The binder covers a largely basic surface of an antibiotic biosynthesis monooxygenase from the Bacteroidota/Chlorobiota group: a long loop rich in lysine, the strand that follows it, and nearby parts of a helix and the N-terminal strand. The binder is an antibody Fv. All structures and binding effects here are computed rather than measured, and they may be mistaken.

Target sequence: MAFTAVSKFEVRNNMEDQVRKAFINRPKLVENADGFIGLNVISPKENPAEFWLITHWKSEDHFHHWHDHHRSESHKGIPKGLKLVKRSFELRYFDHITS

Starting design: VH: EVQLVESGGGLVQPGGSLRLSCAASGFTSDDYYANWVRQAPGKGLEWVGEIENFEGGSTTHYAESVKGRFTISRDDSKNSLYLQMNSLKTEDTAVYYCARESLGVRTGSGEQDYEEPWGQGTTVTVSS VL: DIVMTQTPLSLSVTPGQPASISCKSSQSLLYRNGKNFLNWVLQKPGQSPQRLIYEASKRDSGVPDRFSGSGSGTDFTLKISRVEAEDVGVYYCMQEYDYRTFGQGTKLEIK

Modelled complex:
């Protein structure tokens, strides 16, 4: 069954432009992960410091395998000195219903 | 169940080094911010430093009193955190605690995300 | 560093009576999302610290409703409506707006 993972977080130290650049210029390593379907990074219009990372997978097991084994490779571009709002990080799992 | 267990404390001379360990069980430690906090005999709590979660780049930050002498690290394979203490001084004598920060809601195990567990502490004595 | 100042540093209370502890920070702990990054932590005799209150006023699971936190910005208060024997220990306010810093602690004793 197709699966979606959504991460969200909020930047607190005015580094949101650097975070945007990091996502735009990311090395795209997750695209090579087994079972990867697609990725979107979005930000609410009313809060540009908040980011949503949406990933689509062929199954939940594919996401967990990537998350447990390959996530570190995707984080090499994280801006130095980045600070996140405490308890703003969420990771939610979704079943796909329809497109 | 969620637990943190510190170890590695002991008696050391001024100028010496120790490495403290914080073994995590019941959760994946690199998903969480964690802190080292110390308490000198008869004194209050003093923050030592933090390590951010993996999503935050595992960046470390330190109290001014220990900056340059102490290093926090993480070992994913052992689900453990470490505090490397160098150039120890008598004022570093304390019980050292590790503590996990809480997170927002997380699907599948949400109840565990609200807790801020502390270990039982390990004692460091810096004395001639 | 953000300095946290607690008053009083010691409290002796008759069982059943209220207790109040004040905490002041050297700068505002109110973030733009409307949350105050202020916690209250209790260390009972011979035990590790435990969090009671987070975001100034939210009780952790299992914390009795006789404990309440209030305040915003730089001024915060912990109240215990009726002190019980198991409430003895040292109470710390702790900010997490910028890293973490603790107040000096308030020792609560039963008269």
């Amino acid at each position: 069954m197709a699966f979606t993972a959504v991460s969200k977080f909020e930047v607190r130290n005015n580094m949101e432009d650097q975070v945007r650049k990091a996502f735009i210029n990311r090395p795209k390593l997750v695209e090579n992960a087994d079972g990867f379907i697609g990725l979107n990074v979005i930000s609410p219009k009313e809060n540009p410091a908040e980011f949503w990372l949406i990933t689509h997978w062929k199954s939940e097991d594919h996401f967990h395998h990537w998350h447990d084994h390959h996530r570190s490779e995707s984080h090499k571009g994280i801006p130095k000195g980045l600070k996140l709002v405490k308890r703003s990080f969420e990771l939610r799992y979704f079943d796909h219903i329809t497109s | 169940e969620v637990q943190l267990v510190e170890s590695g404390g002991g008696l050391v001379q001024p100028g010496g080094s120790l490495r403290l360990s914080c073994a995590a069980s019941g959760f994946t430690s690199d998903d969480y911010y964690a802190n080292w906090v110390r308490q000198a005999p008869g004194k209050g709590l003093e923050w030592v430093g933090e390590i951010e979660n993996f999503e935050g780049g595992s960046t470390t930050h330190y109290a001014e009193s220990v900056k340059g002498r102490f290093t926090i690290s993480r070992d994913d394979s052992k689900n453990s955190l470490y505090l490397q203490m160098n150039s120890l001084k008598t004022e570093d004598t304390a019980v050292y605690y590790c503590a996990r920060e809480s997170l927002g809601v997380r699907t599948g195990s949400g109840e565990q995300d609200y807790e801020e567990p502390w270990g039982q502490g390990t004692t460091v004595t810096v004395s001639s | 560093d953000i300095v946290m100042t607690q008053t009083p540093l010691s409290l002796s209370v008759t069982p059943g009576q209220p207790a109040s502890i004040s905490c002041k920070s050297s700068q505002s702990l109110l973030y733009r999302n409307g949350k105050n990054f202020l916690n209250w932590v209790l260390q009972k005799p011979g035990q590790s610290p435990q969090r009671l209150i987070y975001e100034a006023s939210k009780r952790d699971s299992g914390v009795p409703d006789r404990f309440s936190g209030s305040g915003s910005g730089t001024d915060f208060t912990l109240k215990i409506s009726r002190v019980e024997a198991e409430d003895v220990g040292v109470y710390y306010c702790m900010q997490e707006y910028d890293y973490r810093t603790f107040g000096q602690g308030t020792k609560l004793e039963i008269k």

Binder residues carry H: for the heavy chain or L: for the light chain, and residues with no prefix belong to the target, so H75 is a target histidine. Numbering runs sequentially along each chain and follows no antibody scheme. Each mutant is made from the best design so far and compared with it.

## Mutant 1: H:F54I/L:R32G

H:F54, in CDR-H2, rests against R71, S72 and H75, while L:R32, in CDR-L1, forms a salt bridge with E10 and a hydrogen bond to the V11 backbone. Swapping them for isoleucine and glycine is predicted to be very harmful. The mutant cannot be placed reliably on the target. Losing either the aromatic ring or the charge pair could be responsible, and the starting design stays.

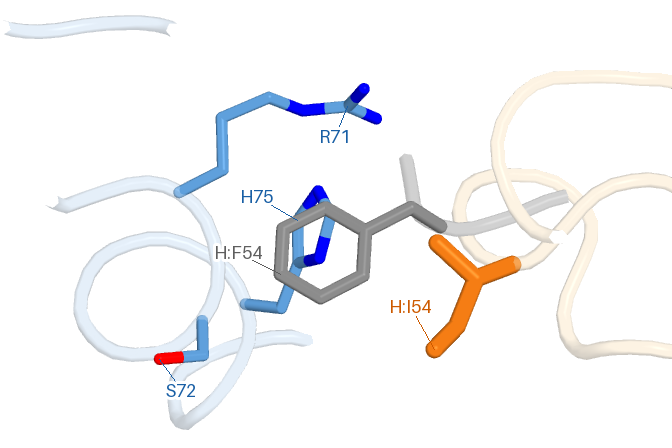
H:F54I beside R71, S72 and H75, with the old side chain in gray, the new one in orange and target residues in blue. The close-ups each come from a single predicted structure, whose polar contacts are dashed; the text follows the consensus of the predictions, so the two can differ.

## Mutant 2: L:F37Y/L:Y99D

L:F37 lies against K86, and L:Y99, in CDR-L3, only grazes K83. With tyrosine and aspartate in their places, the modelled interaction gets stronger, and both swaps are carried forward. L:Y37 keeps the packing and adds a hydrogen bond to the K86 backbone. L:D99 forms a salt bridge with K83, which also comes to rest against the framework residue H:H61. Each swap supplies a polar partner for the basic loop, so either or both may account for the gain.

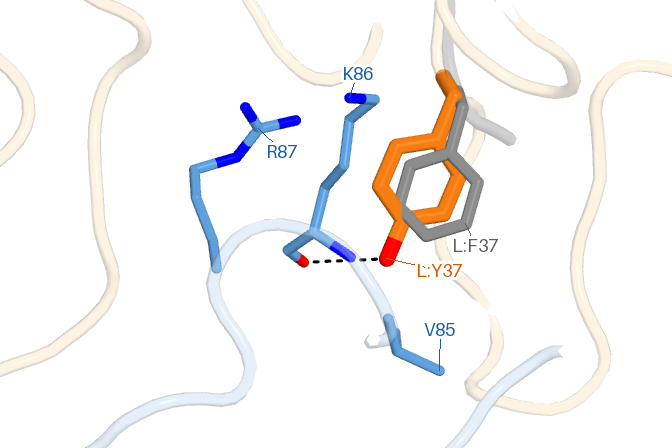
L:F37Y with target residues V85, K86 and R87.

## Mutant 3: H:Q112T/L:Y37V

Threonine replaces H:Q112, which has no stable contact with the target, and valine replaces L:Y37, the partner of K86. The mutant scores far below the best design so far and yields no trustworthy model of the complex. Valine has neither the reach nor the hydroxyl of tyrosine, making L:Y37V the likelier cause, though it is not tested alone.

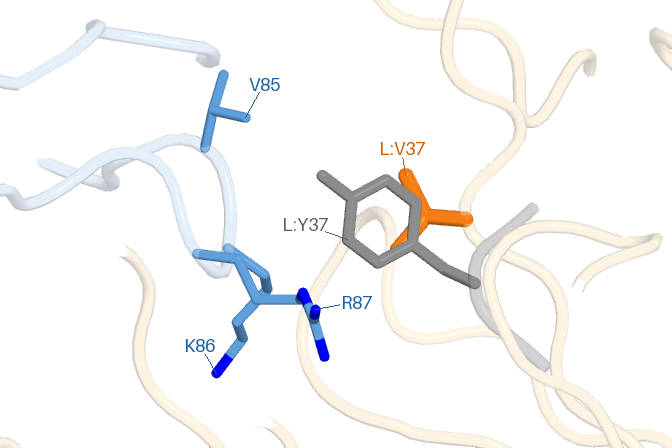
L:Y37V next to V85, K86 and R87.

## Mutant 4: H:D31Q

H:D31, in CDR-H1, pairs with R71 in the starting model but holds no lasting contact in the best design so far. Changing it to glutamine is predicted to be harmless, with no gain, and the swap is not kept. Glutamine also finds no partner, although H:F54 picks up a backbone hydrogen bond to H75. The negative charge here appears dispensable.

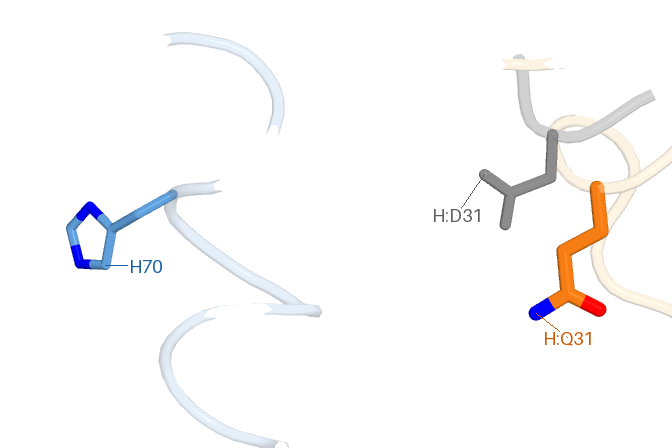
H:D31Q near target residue H70.

## Mutant 5: H:G108Y/L:Y37L

H:G108, a CDR-H3 glycine that brushes Y93, becomes tyrosine, while L:Y37 on K86 becomes leucine. The predicted effect is strongly negative, and no dependable binding arrangement emerges. Leucine cannot make the side-chain hydrogen bond to the K86 backbone, and a bulky ring in place of glycine may also distort CDR-H3. The two effects cannot be separated.

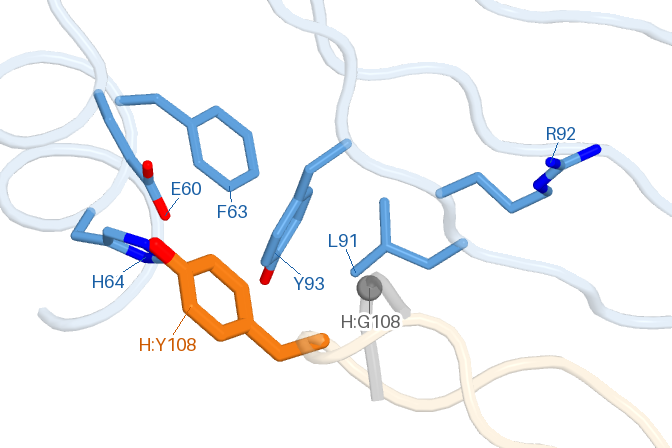
H:G108Y laid onto the earlier design's pose, with F63, H64, L91, R92 and Y93 among the target residues drawn.

## Mutant 6: H:S102N/L:Y31P

H:S102 makes glancing contact with R87, and L:Y31 sits against V85. With asparagine and proline at these positions, the modelled interaction gets much weaker. The placement of the Fv is too uncertain to read contacts from. Proline removes the aromatic surface and restricts the backbone, so it may reshape CDR-L1, which also carries L:R32 and L:Y37, but the asparagine could contribute too.

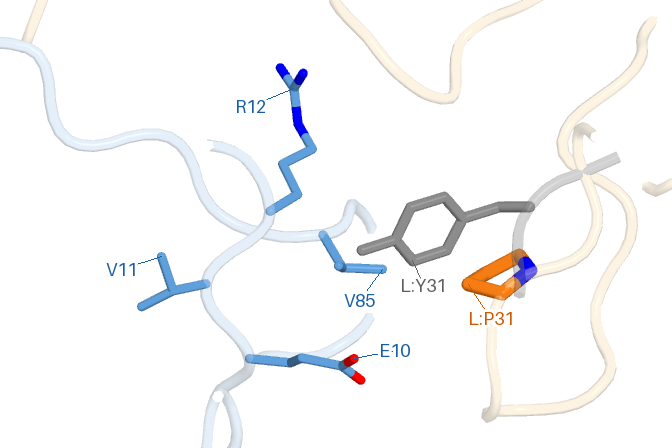
L:Y31P alongside E10, V11, R12 and V85.

## Mutant 7: H:S102N/L:E96R

The same asparagine swap beside R87 now comes with arginine in place of L:E96, which lies against K86 and forms a salt bridge with R87. This pair scores far below the best design so far, with no reliable fit to the target. Repulsion is a plausible reason, since a positive side chain replaces an acid next to two basic residues. H:S102N is shared with mutant 6, however, and cannot be cleared of blame.

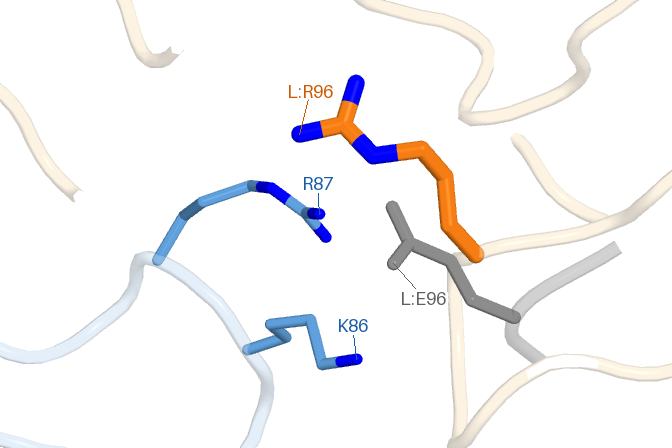
L:E96R with K86 and R87 of the target.

## Mutant 8: H:L103M

H:L103, in CDR-H3, only skims R87 in the current model. A swap to methionine has a neutral predicted effect, so leucine stays. The methionine settles against F89, and H:F54 gains a backbone hydrogen bond to H75, but these contacts bring no clear advantage in this setting.

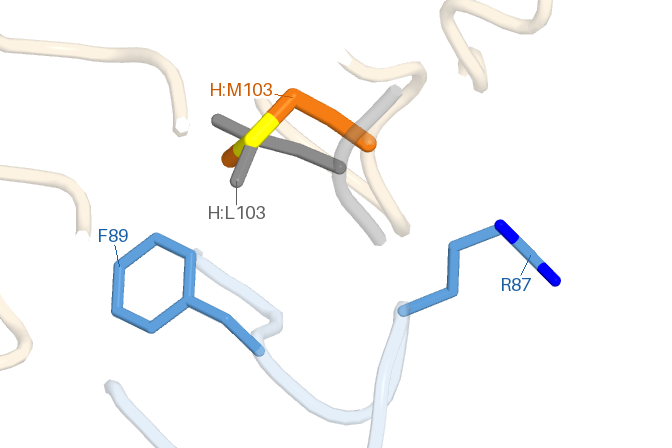
H:L103M near R87 and F89.

## Mutant 9: H:E55W/L:Y37K

Tryptophan replaces H:E55, which leans on F89, and lysine replaces L:Y37 at K86. The combination is predicted to be severely harmful and leaves the binding geometry unresolved. Lysine would put a like charge beside K86, and tryptophan may be too large for its site. Mutants with valine, leucine or lysine in place of L:Y37 all fall far behind, which suggests that the ring matters, although each carries a second swap.

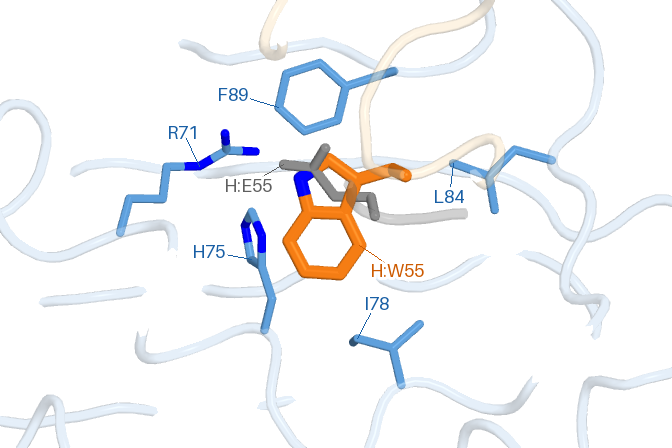
H:E55W among R71, H75, I78, L84 and F89.

## Mutant 10: L:Y97D

L:Y97, which makes a backbone hydrogen bond to R12, becomes aspartate. The mutant scores about level with the best design so far and is set aside. Aspartate preserves that bond and adds a salt bridge to R12, while H:S102 closes up against R87. The new charge pair may only repay the cost of shedding water and giving up the ring.

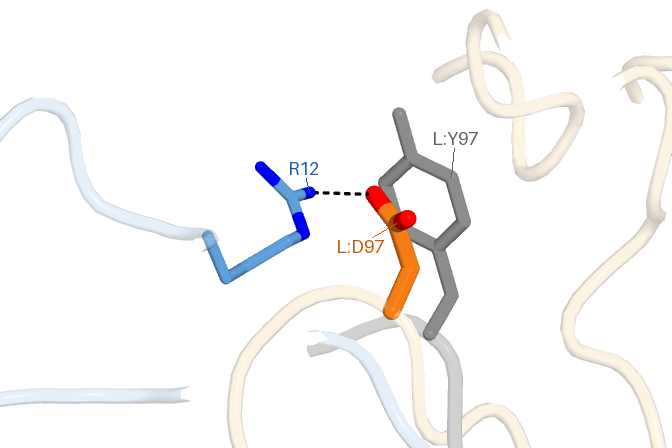
L:Y97D beside target residue R12.

## Mutant 11: H:T28S/L:Y31W

H:T28 has no persistent target contact and becomes serine, while L:Y31, against V85, becomes tryptophan. The modelled interaction is essentially unchanged, and neither swap is kept. Tryptophan still covers V85 and both touches and hydrogen-bonds to E10. Nearby, L:Y37 reaches V85 and L:D98 pairs with R12. The site seems to tolerate a larger aromatic residue without profiting from it.

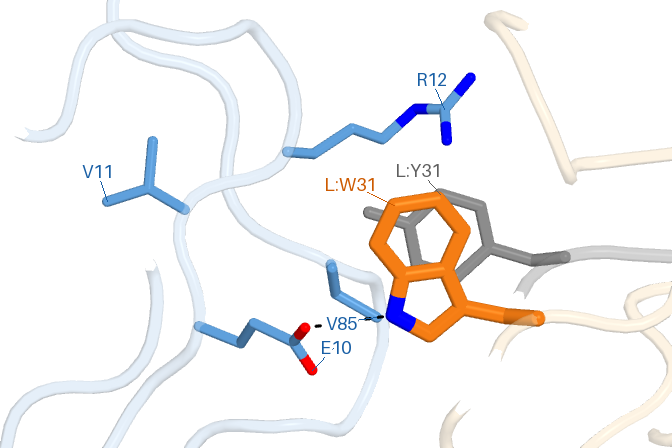
L:Y31W with E10, V11, R12 and V85.

## Mutant 12: H:E101F

H:E101 forms a salt bridge with K86. Replacing it with phenylalanine is predicted to be harmless but no improvement, so glutamate remains. The ring makes no lasting contact, while L:K35 hydrogen-bonds to the R87 backbone, L:Y97 meets R12 and L:R100 meets K86. These adjustments may offset the loss, or the bridge may be redundant because H:E50 also pairs with K86.

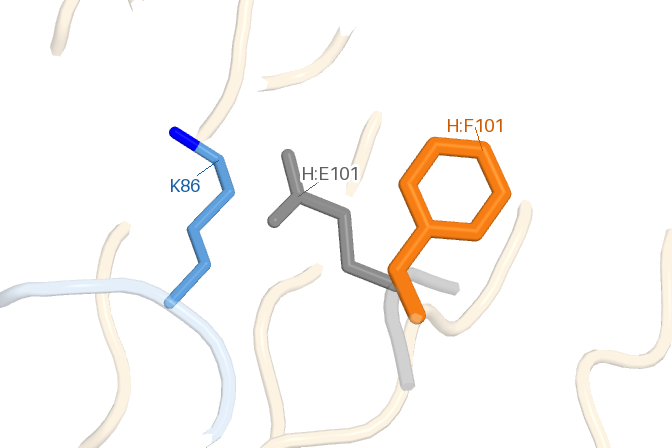
H:E101F and target residue K86.

## Mutant 13: H:D31Y

H:D31, still without a stable partner, now becomes tyrosine. The predicted effect is positive, and this becomes the best design so far. The ring lies against F89 and L91, and the tyrosine hydrogen-bonds to H67. Its neighbors adjust: H:Y33 engages K86 and the V85 backbone, H:F54 trades S72 and H75 for I78, and H:E101 loses its bridge to K86. Since glutamine makes no difference here, the gain probably comes from reaching a hydrophobic patch rather than from removing the charge.

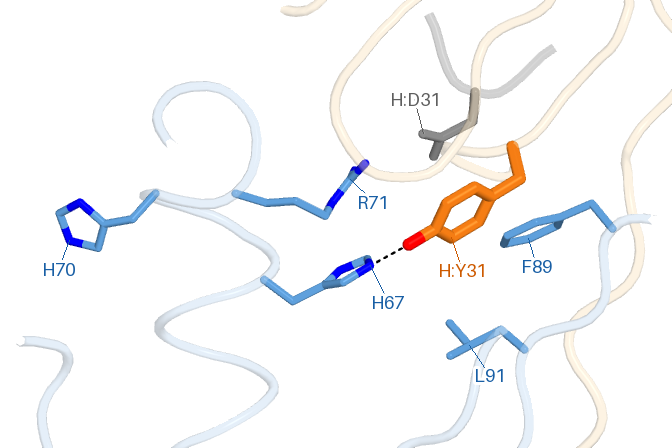
H:D31Y among H67, H70, R71, F89 and L91.

## Mutant 14: H:E52I/H:R106G

H:E52 just reaches L84. H:R106 lies along E90, forms a salt bridge with it and shares a backbone hydrogen bond with L91. With isoleucine and glycine in their places, the mutant scores above the best design so far, and both swaps are kept.

Isoleucine makes only light contact with L82, K83 and L84, and glycine has no firm contact in this model, so the contacts do not explain the gain. Removing an acid from beside the leucines may help, as may a more flexible CDR-H3.

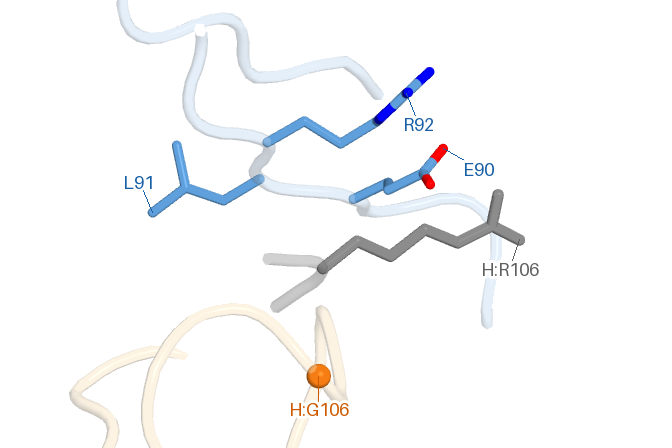
H:R106G next to E90, L91 and R92.

## Mutant 15: H:E50W/H:G56K

H:E50, salt-bridged to K86, becomes tryptophan, and H:G56, at the edge of H75, becomes lysine. The modelled interaction gets weaker, and the pair is dropped. Tryptophan rests on K86, while the new lysine only grazes S74 and H75. K86 gains bridges to H:E101 and L:E96 but also sits near the positive L:R100. Packing may be a poor substitute for the original charge pair, or the lysine may strain CDR-H2.

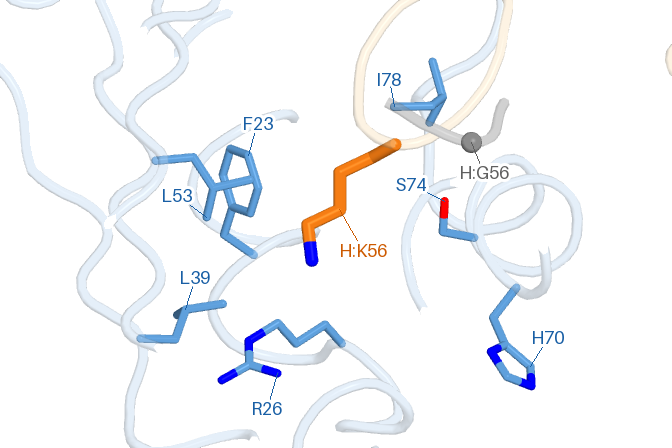
H:G56K with target residues including H70, S74 and I78.

## Mutant 16: H:L103M

H:L103 now lies against F89, and methionine is tried again in a design that carries H:Y31, H:I52 and H:G106. This time the swap is predicted to be helpful and is carried forward. Methionine keeps the F89 contact, H:I52 packs against L84, and L:E96 bridges to K86, although L:R100 also comes near that lysine. The contrast with mutant 8 suggests that the flexible side chain pays off only once the surrounding loops have changed.

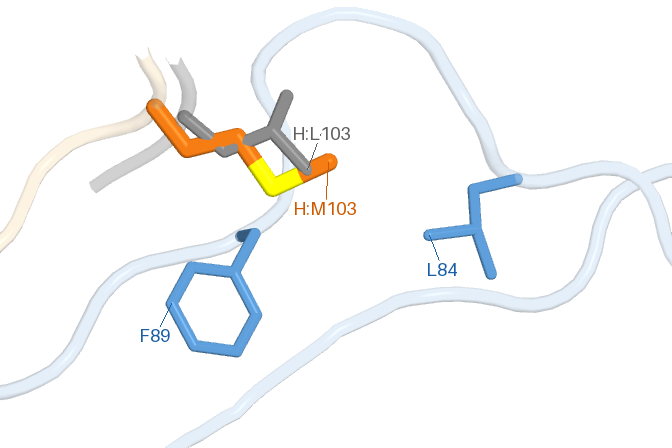
H:L103M beside L84 and F89.

## Mutant 17: H:Y31I/L:R100A

H:Y31 now hydrogen-bonds to H67 and R71 and packs against both, as well as F89 and L91. L:R100 holds its positive charge close to K86. Swapping them for isoleucine and alanine has a negative predicted effect, and neither change is kept. Isoleucine retains only F89, and alanine has no stable contact. H:E55 also loses its packing against H75, and H:T59 its hydrogen bond to the G81 backbone. Losing the tyrosine probably outweighs any relief of repulsion, though the arginine may have a structural role of its own.

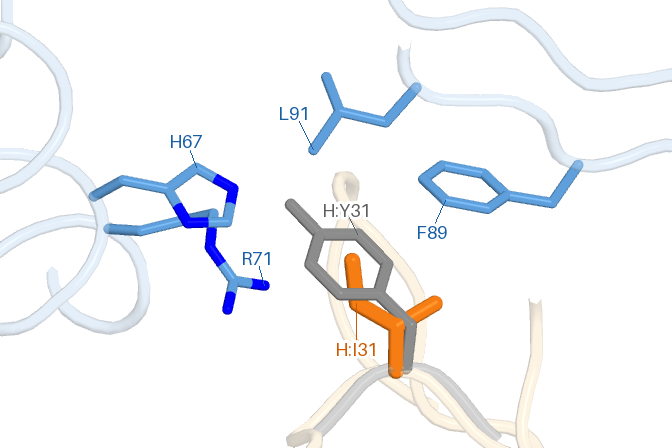
H:Y31I with H67, R71, F89 and L91.

## The resulting design

Mutant 16 is the best design overall and scores far above the start. It carries H:D31Y/H:E52I/H:L103M/H:R106G and L:F37Y/L:Y99D.

Final sequence: VH: EVQLVESGGGLVQPGGSLRLSCAASGFTSDYYYANWVRQAPGKGLEWVGEIINFEGGSTTHYAESVKGRFTISRDDSKNSLYLQMNSLKTEDTAVYYCARESMGVGTGSGEQDYEEPWGQGTTVTVSS VL: DIVMTQTPLSLSVTPGQPASISCKSSQSLLYRNGKNYLNWVLQKPGQSPQRLIYEASKRDSGVPDRFSGSGSGTDFTLKISRVEAEDVGVYYCMQEYDDRTFGQGTKLEIK

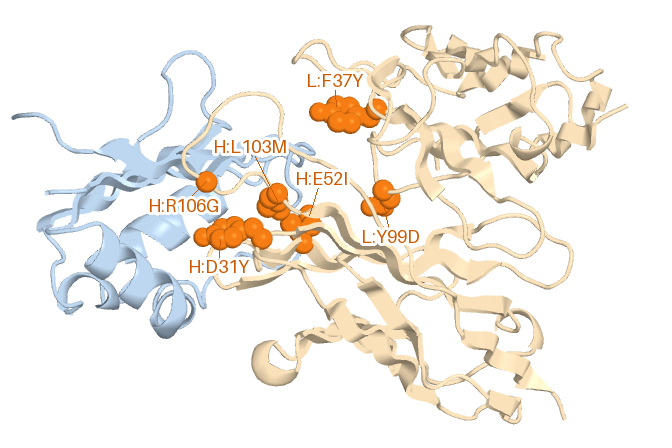
The whole final complex, with the target in pale blue, the binder in pale orange and the side chains that differ from the start as orange spheres.

## What this target wants

The predictions favor acids facing the target's basic loop. In the final model, L:D98 and L:D99 pair with K83, H:E50 and L:E96 with K86, and H:E101, L:E55 and L:E96 with R87. Not every salt bridge counts, since adding one at L:Y97 or removing one at H:E101 changes little. Alongside the acids, the predictions favor tyrosine at L:37, which covers K86 and bonds to its backbone, and an aromatic residue at L:31 over V85. Next to it, L:R32 supplies a positive partner for E10.

Around F89, L91 and L84, the favored side chains are aromatic or hydrophobic. H:Y31 and H:M103 have the clearest support, each from a single swap, though the methionine depends on its surroundings. H:F54 and H:I52 extend that packing. CDR-H3 meets the target strand through backbone hydrogen bonds from H:G104 and H:G106 to L91, which need no side chain.

The changes to avoid are inferred from paired swaps and are therefore less certain. The predictions disfavor mutants that strip the rings from L:Y37, L:Y31, H:Y31 or H:F54, put positive charge beside K86 and R87, or replace H:E50 or H:E55 with tryptophan.